# Mutations at an antibody interface with a RelE/ParE family toxin

The surface that the binder covers is largely helical, with exposed aromatic and charged side chains bordered by loops and a strand. It belongs to a type II toxin-antitoxin system RelE/ParE family toxin from Gordonia sp., and the binder is an antibody Fv. All structures are modelled, and each reported effect comes from a computed assessment of the interface rather than a measurement.

Target sequence: MVDGVKPVEWRGDSSDVIRSLSEDLRDDLGYMLHQVQTDRTPSDFRPMPTVGAGVYELRASDSDGIARLMYIAKFAEAVYVLHVFQKKTQKTPQKDIDKAAKRLRDLMRERNG

Starting design: VH: DVQLQESGPSLVKPSQTLSLTCSVTGDSISNGFWSWIRKFPGNRLEYMGYVLDDISRHYNPSLKSRISITRDTSKNQYYLDLNSVTTEDTATYYCANMNLDYWGQGTLVTVSA VL: DIVLTQSPATLSVTPGNSVSLSCRASQSVGSHLHWYQQKSHESPRLLIKFVSQSVSGIPSRFSGSGSGTDFTLSINSVETEDFGMYFCQQDLKKHFTFGGGTKLEIK

Folding the sequences together gives this model.
């Protein structure tokens, strides 16, 4: 029986960034991404309408830092990971919003063109 | 139609490494995560960990210094290595798929001097 | 770690009667709570997924309820084949945990 795991498409440097995180942050984000890939509610996420409609952010933290992963999963073919980053505070910096928004625009152009 | 089968030694001496293989048929281990669980005498279940892919894996914190879970997608097999065993590692060891709805038959491993 | 506490540890029942088994989580697991049965000399078998969702091939006498931290597995009209161990399990976070189990035995 084929498993219902939707594939991930990594945009920009997002794959490299998640692989560079500490084990706990990477493993937490990876498990929550798996929850998204199997159409389940991830354990810690929030909507990101400032990036675009249907964009969400996975939220991981440990004693060493904070990591975030922005994604869009509404498309049938894949979960698109737009941006992964670390930060010192709970608020998402505008530079990271802008980077994810640009990657979303690039993705939409590729899907439509 | 997913089937999992554990294989490996039934008797291991203290301080040695316990090595088990899980062979999977009816599904590909390249997608989703694959688990090891053990049951102690007295019917207590302990989740040992999973291997998902090269980004995410998880080991039970109580085992983290001694455990390794790896996979070989070309053989459709994944493996448990537990180092420096003691008699307290005597248990029935199970492999299971990501939803924990398909389990192997289990293999009793006795650690005895 | 999310600790799952099951009660009672042992439950004796006459076949034909109904029972309820309790699982309490140390913190909310939302709907990420599943129930397993393990009979002697068998592997664990998934009975109920996501608190109350049925599993193909499982008799309808098994049902689940609850939310957040308090969960119940109900068995209506227990049959002789139902005796064994019952475990709850959570997969909300990557470190999955099992409850300590309830042994269902003949009275």
């Amino acid at each position: 029986m084929v498993d219902g795991v939707k594939p991930v498409e990594w945009r920009g440097d997002s794959s490299d960034v998640i692989r560079s995180l500490s084990e706990d942050l990477r493993d937490d984000l990876g498990y929550m991404l798996h929850q998204v890939q199997t159409d389940r509610t991830p354990s810690d996420f929030r909507p990101m309408p400032t990036v675009g409609a249907g964009v969400y952010e996975l939220r991981a933290s440990d004693s060493d830092g904070i990591a975030r992963l922005m994604y869009i999963a509404k498309f049938a073919e894949a979960v698109y990971v737009l941006h992964v980053f670390q930060k010192k505070t709970q608020k998402t910096p505008q530079k990271d919003i802008d980077k994810a928004a640009k990657r979303l625009r690039d993705l939409m152009r590729e899907r439509n063109g | 139609d997913v089937q999992l089968q554990e294989s490996g030694p039934s008797l291991v001496k203290p301080s040695q490494t316990l090595s088990l293989t899980c062979s999977v048929t009816g599904d590909s281990i390249s997608n989703g995560f694959w688990s090891w669980i053990r049951k102690f005498p007295g019917n207590r279940l302990e989740y040992m960990g999973y291997v998902l892919d090269d980004i995410s894996r998880h080991y039970n914190p109580s085992l983290k210094s001694r455990i390794s879970i790896t996979r070989d997608t070309s053989k459709n097999q994944y493996y448990l290595d537990l180092n420096s065993v003691t008699t307290e590692d005597t248990a029935t060891y199970y492999c299971a798929n990501m939803n924990l709805d398909y389990w192997g038959q289990g293999t009793l491993v006795t650690v005895s001097a | 770690d999310i600790v799952l506490t099951q009660s009672p540890a042992t439950l004796s029942v006459t076949p034909g009667n109904s029972v309820s088994l309790s699982c309490r989580a140390s913190q909310s697991v939302g709907s990420h709570l599943h129930w397993y049965q393990q009979k002697s000399h068998e592997s664990p078998r998934l009975l109920i997924k996501f608190v109350s969702q049925s599993v193909s091939g499982i008799p309808s006498r098994f049902s689940g309820s609850g939310s957040g931290t308090d969960f119940t597995l109900s068995i209506n009209s227990v049959e002789t084949e139902d005796f064994g161990m019952y475990f709850c399990q959570q997969d909300l976070k990557k470190h999955f945990t099992f409850g300590g189990g309830t042994k269902l035995e003949i009275k």

Numbering is sequential along each chain, not by an antibody scheme. Binder residues are labelled heavy or light, and unlabelled residues belong to the target. Each mutant is compared with the template, the best design so far.

## 1. Heavy R57T and M98L

Together, heavy R57T and M98L are predicted to be tolerated, and the template stays. In CDR-H2, threonine loses the arginine's backbone hydrogen bond to target D27. In CDR-H3, leucine keeps the methionine's contact with H34 but trades V5 for Y31. The binder shifts and heavy N99 gains hydrogen bonds to T38 and R40, perhaps offsetting the losses.

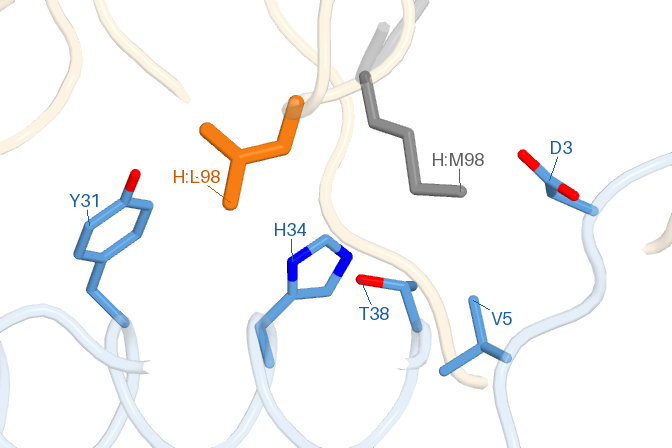
Heavy M98L near target V5, Y31 and H34, with the old side chain gray, the new one orange and target residues blue. Each close-up shows one of several predicted models, with close polar atoms joined by dashes; some don't hold up in repeat predictions, and the text doesn't count them.

## 2. Heavy Y50V and S56N

The predicted effect of heavy Y50V with S56N, both in CDR-H2, is negative. Tyrosine lies against target Y31 and serine grazes the same helix, whereas neither replacement makes a lasting contact. The binder moves, breaking the salt bridge from heavy D54 to R19. Valine may be too short to replace the aromatic ring.

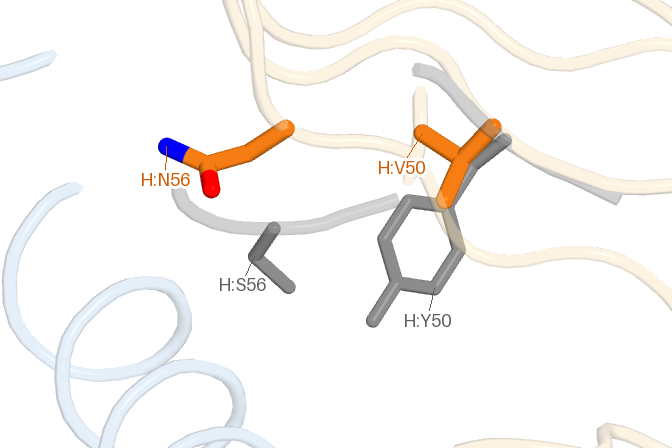
Heavy Y50V and S56N, with the old binder laid onto the new pose and no target residue close enough to draw.

## 3. Heavy G32Y

Heavy G32Y is predicted to destabilize the complex. Where the CDR-H1 glycine only brushes V5 and H34, tyrosine rests against V2, G4 and V5 in the N-terminal loop. Heavy F33 loses Y31 and heavy M98 moves from V5 to Y31, but these exchanges do not clearly explain the decline.

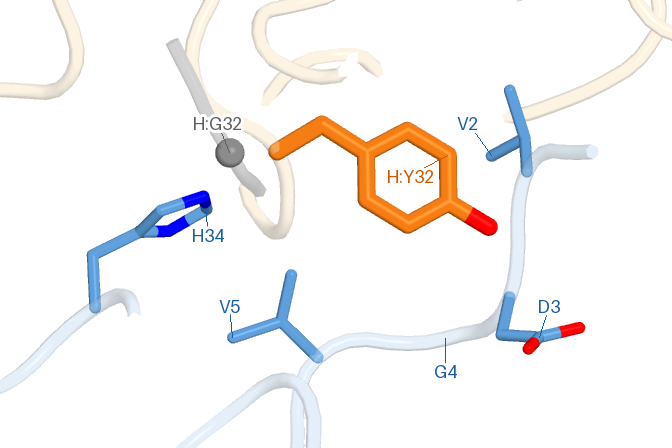
Heavy G32Y beside target V2, G4, V5 and H34.

## 4. Heavy I55L

Heavy I55L leaves the predicted stability about the same and is not kept. The CDR-H2 isoleucine sits against W10, I18, R19 and R26, with a backbone hydrogen bond to R26. Leucine retains only W10 and R19, while heavy S56 gains a hydrogen bond to the backbone of target D27. Similar size and hydrophobicity probably make the swap acceptable.

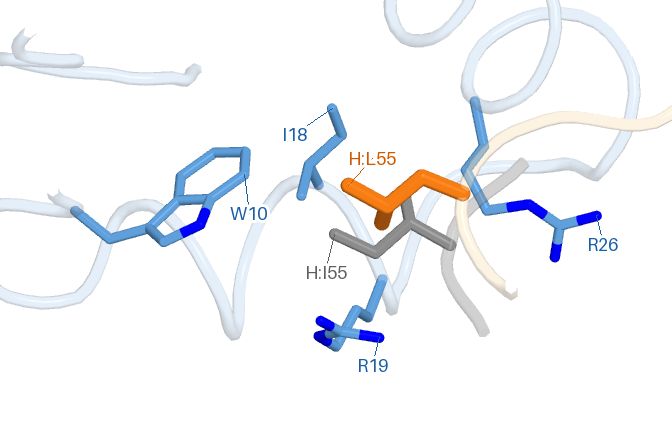
Heavy I55L among target W10, I18, R19 and R26.

## 5. Light D91Y

Light D91Y is predicted to be severely damaging. The CDR-L3 aspartate makes a backbone hydrogen bond to Y31, but the mutant cannot be placed reliably on the target. Added bulk or lost charge could be responsible.

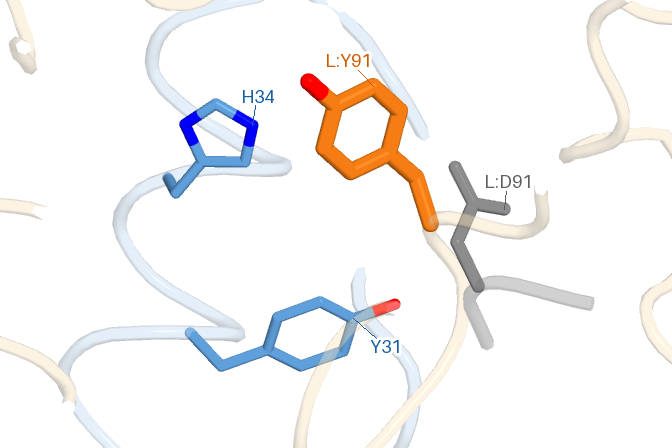
Light D91Y near target Y31 and H34.

## 6. Heavy D27N and light D91Y

Combining heavy D27N with light D91Y has a negative predicted effect. The CDR-H1 asparagine reaches V2, where aspartate has no steady contact. Light Y91 preserves the backbone hydrogen bond to Y31, so tyrosine need not break it. However, heavy D54 loses its salt bridge to R19, and light L92 its backbone hydrogen bond to Q35.

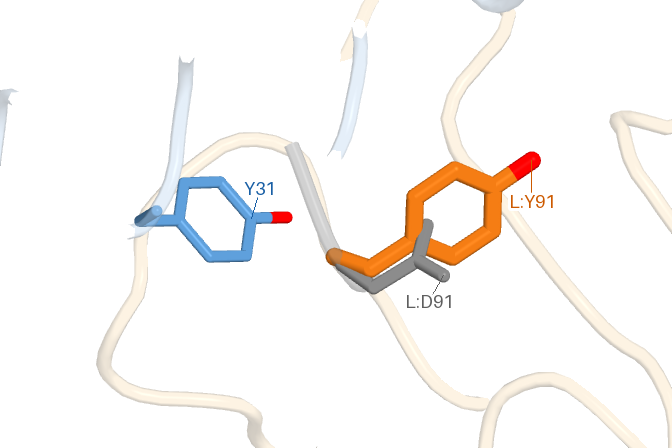
Light D91Y beside target Y31.

## 7. Light L92S and K93R

Light L92S with K93R is predicted to destabilize the complex strongly. In the template's CDR-L3, leucine rests against S43 and bonds to Q35 through the backbone, while lysine only skims Y31. The mutant's placement is too uncertain to assign contacts. Losing leucine's nonpolar bulk is a plausible cause, though arginine may contribute.

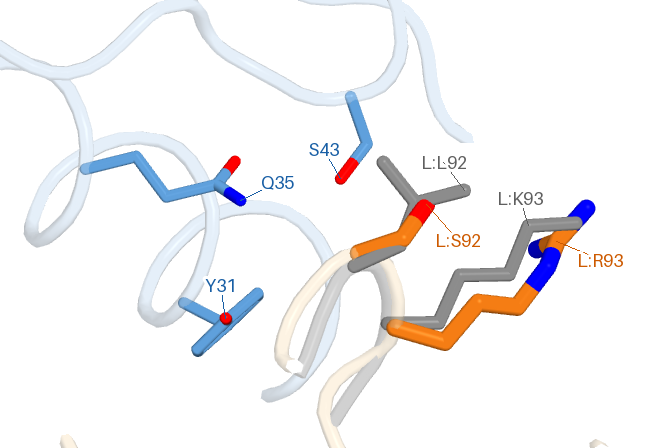
Light L92S and K93R near target Y31, Q35 and S43.

## 8. Heavy Y50Q and light D91Y

For heavy Y50Q with light D91Y, the predicted effect is strongly negative. Both original residues engage Y31, and no dependable binding arrangement emerges without them. Because light D91Y alone is similarly damaging, little can be inferred about the glutamine.

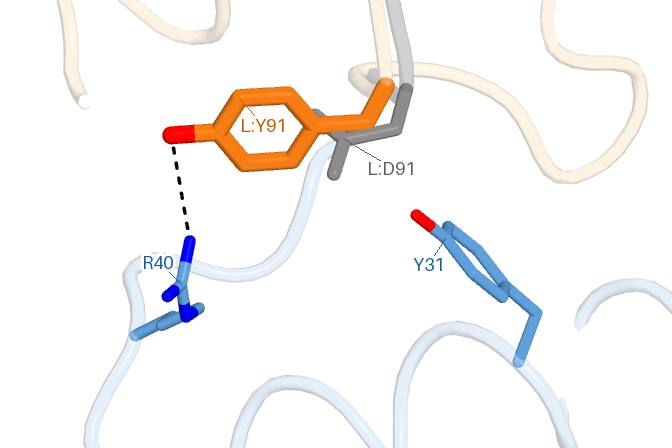
Light D91Y near target Y31 and R40.

## 9. Heavy M98L and light V51I

Heavy M98L with light V51I is predicted to be neutral, leaving the template in place. Leucine again holds H34 and exchanges V5 for Y31, and heavy N99 again bonds to R40. Light position 51, in CDR-L2, has no steady target contact as either residue. Leucine thus seems an adequate nonpolar substitute for methionine.

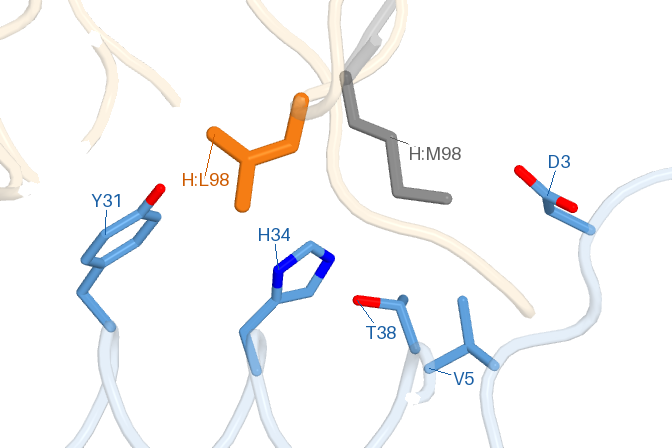
Heavy M98L near target V5, Y31, H34 and T38.

## 10. Heavy I55P and light L92G

Pairing heavy I55P with light L92G is predicted to be highly damaging. The mutations remove nonpolar side chains from the W10 patch and from beside S43, and the modelled complex becomes unreliable. Proline restricts the backbone while glycine loosens it, so either loop could be distorted.

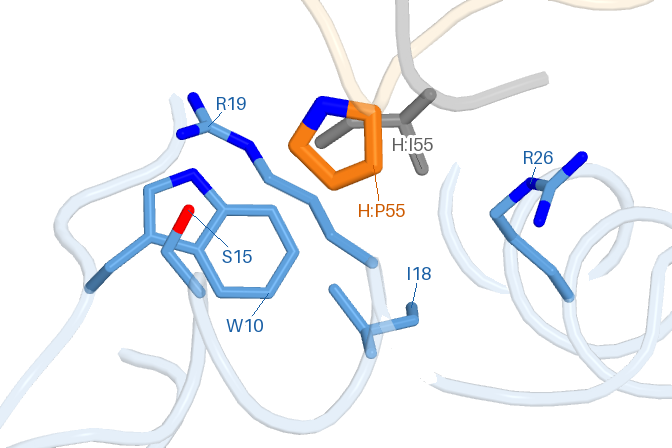
Heavy I55P near target W10, I18, R19 and R26.

## 11. Heavy D27I and R57Y

Heavy D27I and R57Y together are predicted to destabilize the complex. Isoleucine gains contact with V2, and tyrosine exchanges the backbone bond to target D27 for packing and a hydrogen bond with R26. The binder shifts and light K94 loses its salt bridge to D24, which may outweigh these gains.

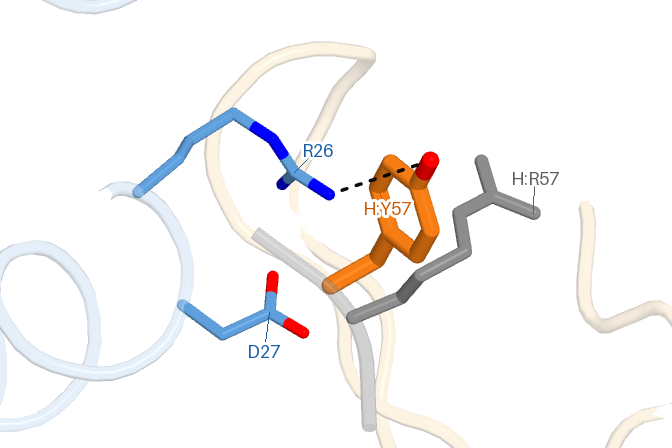
Heavy R57Y beside target R26 and D27.

## 12. Heavy R57P

Heavy R57P has a large negative predicted effect. The mutant has no trustworthy placement to compare with the arginine's backbone hydrogen bond to target D27. Proline lacks an amide hydrogen and constrains the main chain, which may disrupt CDR-H2 in a way threonine does not.

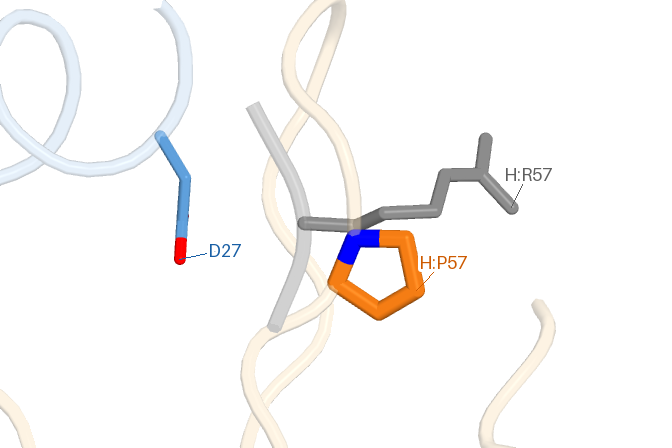
Heavy R57P near target D27.

## 13. Heavy N31D and R57Q

Heavy N31D with R57Q is predicted to destabilize the complex markedly. The CDR-H1 aspartate grazes V5, where asparagine makes no steady contact, and glutamine loses the backbone bond to target D27. That bond also disappears in the tolerated threonine mutant, so the contacts leave this large decline unexplained.

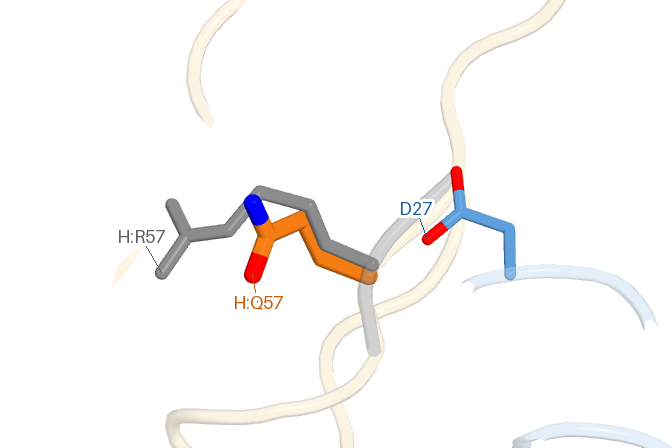
Heavy R57Q near target D27.

## 14. Heavy I55Y and Y102W

The predicted effect of heavy I55Y with Y102W is sharply negative. Of the isoleucine's partners, tyrosine keeps only R19, and light K94 loses its salt bridge to D24. Heavy position 102, in CDR-H3, has no steady contact before or after. Tyrosine may be too large for the W10 patch, although the tryptophan cannot be ruled out as a cause.

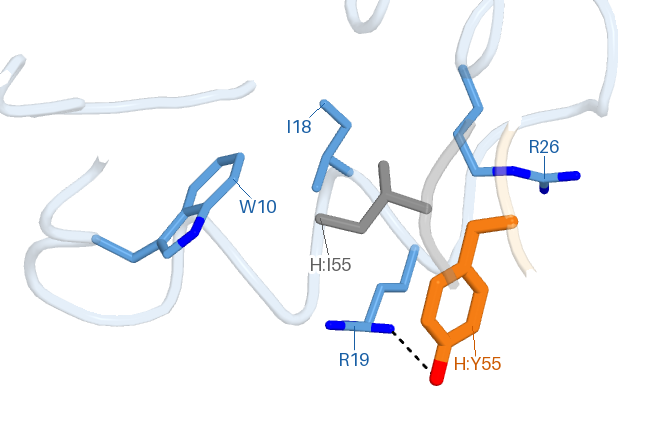
Heavy I55Y near target W10, I18, R19 and R26.

## 15. Heavy G32H and light L92F

Heavy G32H with light L92F is predicted to stabilize the complex, and this mutant becomes the template. Histidine makes no lasting target contact, while phenylalanine preserves the leucine's contact with S43 and backbone bond to Q35. The broader ring may cover this loop better, but the contacts show no clear gain and neither mutation can be credited alone.

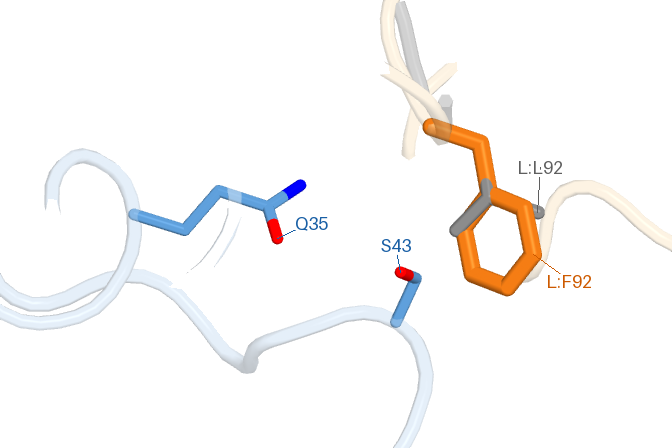
Light L92F beside target Q35 and S43.

## 16. Heavy F33H

On the new template, heavy F33H is predicted to be advantageous and is carried forward. The CDR-H1 phenylalanine simply lies against H34, whereas histidine also hydrogen-bonds to it and reaches V5. Heavy N31 gains a backbone-to-backbone bond with V5, and heavy H32 meets G4, although light F92 loses its bond to Q35. A ring that can both pack and hydrogen-bond appears to suit this partly polar site.

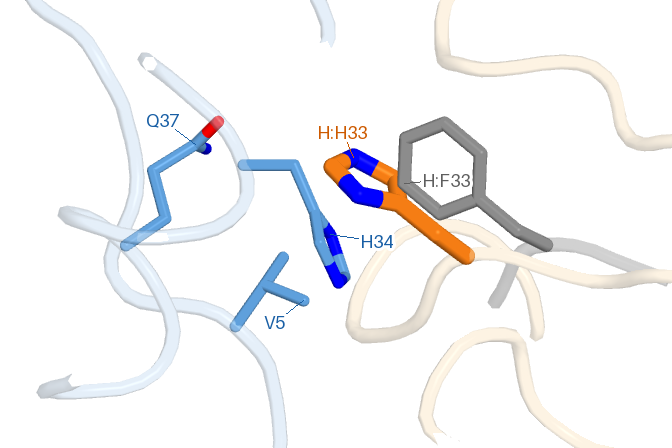
Heavy F33H beside target V5, H34 and Q37.

## 17. Heavy M98L and light F96L

Adding heavy M98L and light F96L gives a positive predicted effect, and both are kept. Heavy L98 retains H34 but gives up the methionine's contact with Y31, while light L96 in CDR-L3 meets Y31 as phenylalanine does. Light F92 recovers its backbone bond to Q35 and loses one to S43, and the salt bridge from heavy K64 to E23 disappears. Earlier mutants containing heavy M98L are neutral, so the gain may depend on light F96L or the changed template.

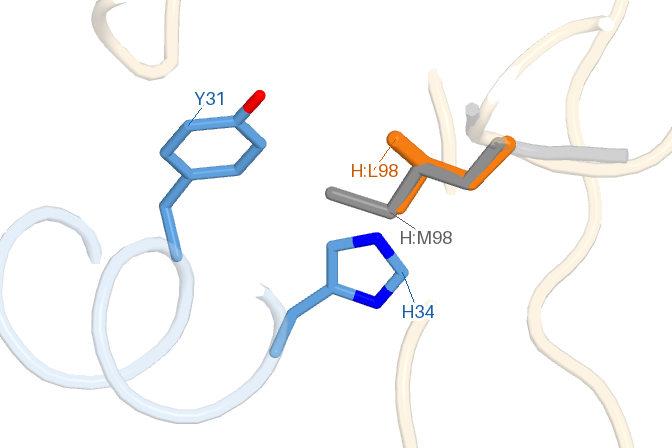
Heavy M98L near target Y31 and H34.

## What the target wants from a binder

The best design carries heavy G32H, F33H and M98L with light L92F and F96L. It is predicted to form a much more stable complex than the starting design, with a confidently modelled interface.

Final design: VH: DVQLQESGPSLVKPSQTLSLTCSVTGDSISNHHWSWIRKFPGNRLEYMGYVLDDISRHYNPSLKSRISITRDTSKNQYYLDLNSVTTEDTATYYCANLNLDYWGQGTLVTVSA VL: DIVLTQSPATLSVTPGNSVSLSCRASQSVGSHLHWYQQKSHESPRLLIKFVSQSVSGIPSRFSGSGSGTDFTLSINSVETEDFGMYFCQQDFKKHLTFGGGTKLEIK

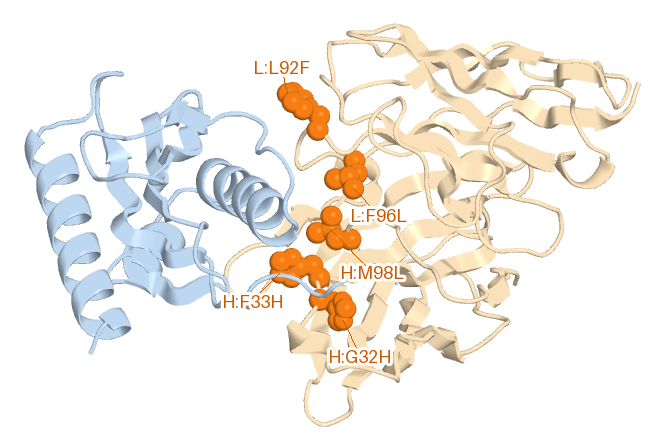
The final complex, with the target pale blue, the binder pale orange and side chains that differ from the start as orange spheres.

The predictions favor a binder that surrounds target Y31 and H34. Heavy Y50 and light L96 supply aromatic and aliphatic packing for Y31, while H34 is met by a hydrogen-bonding histidine at heavy 33 and leucines at heavy 52 and 98. On the flanks, they favor a medium aliphatic residue at heavy 55 against W10 and a large nonpolar residue at light 92 beside S43.

Complementary charges surround this core in the model: heavy D54 pairs with R19, light D91 with R40, and light K94 with D24 and D28. The predictions argue most directly against tyrosine at light 91 or heavy 32 and proline at heavy 57. From paired mutations, they more tentatively discourage shrinking heavy 50 or light 92, and placing proline or tyrosine at heavy 55.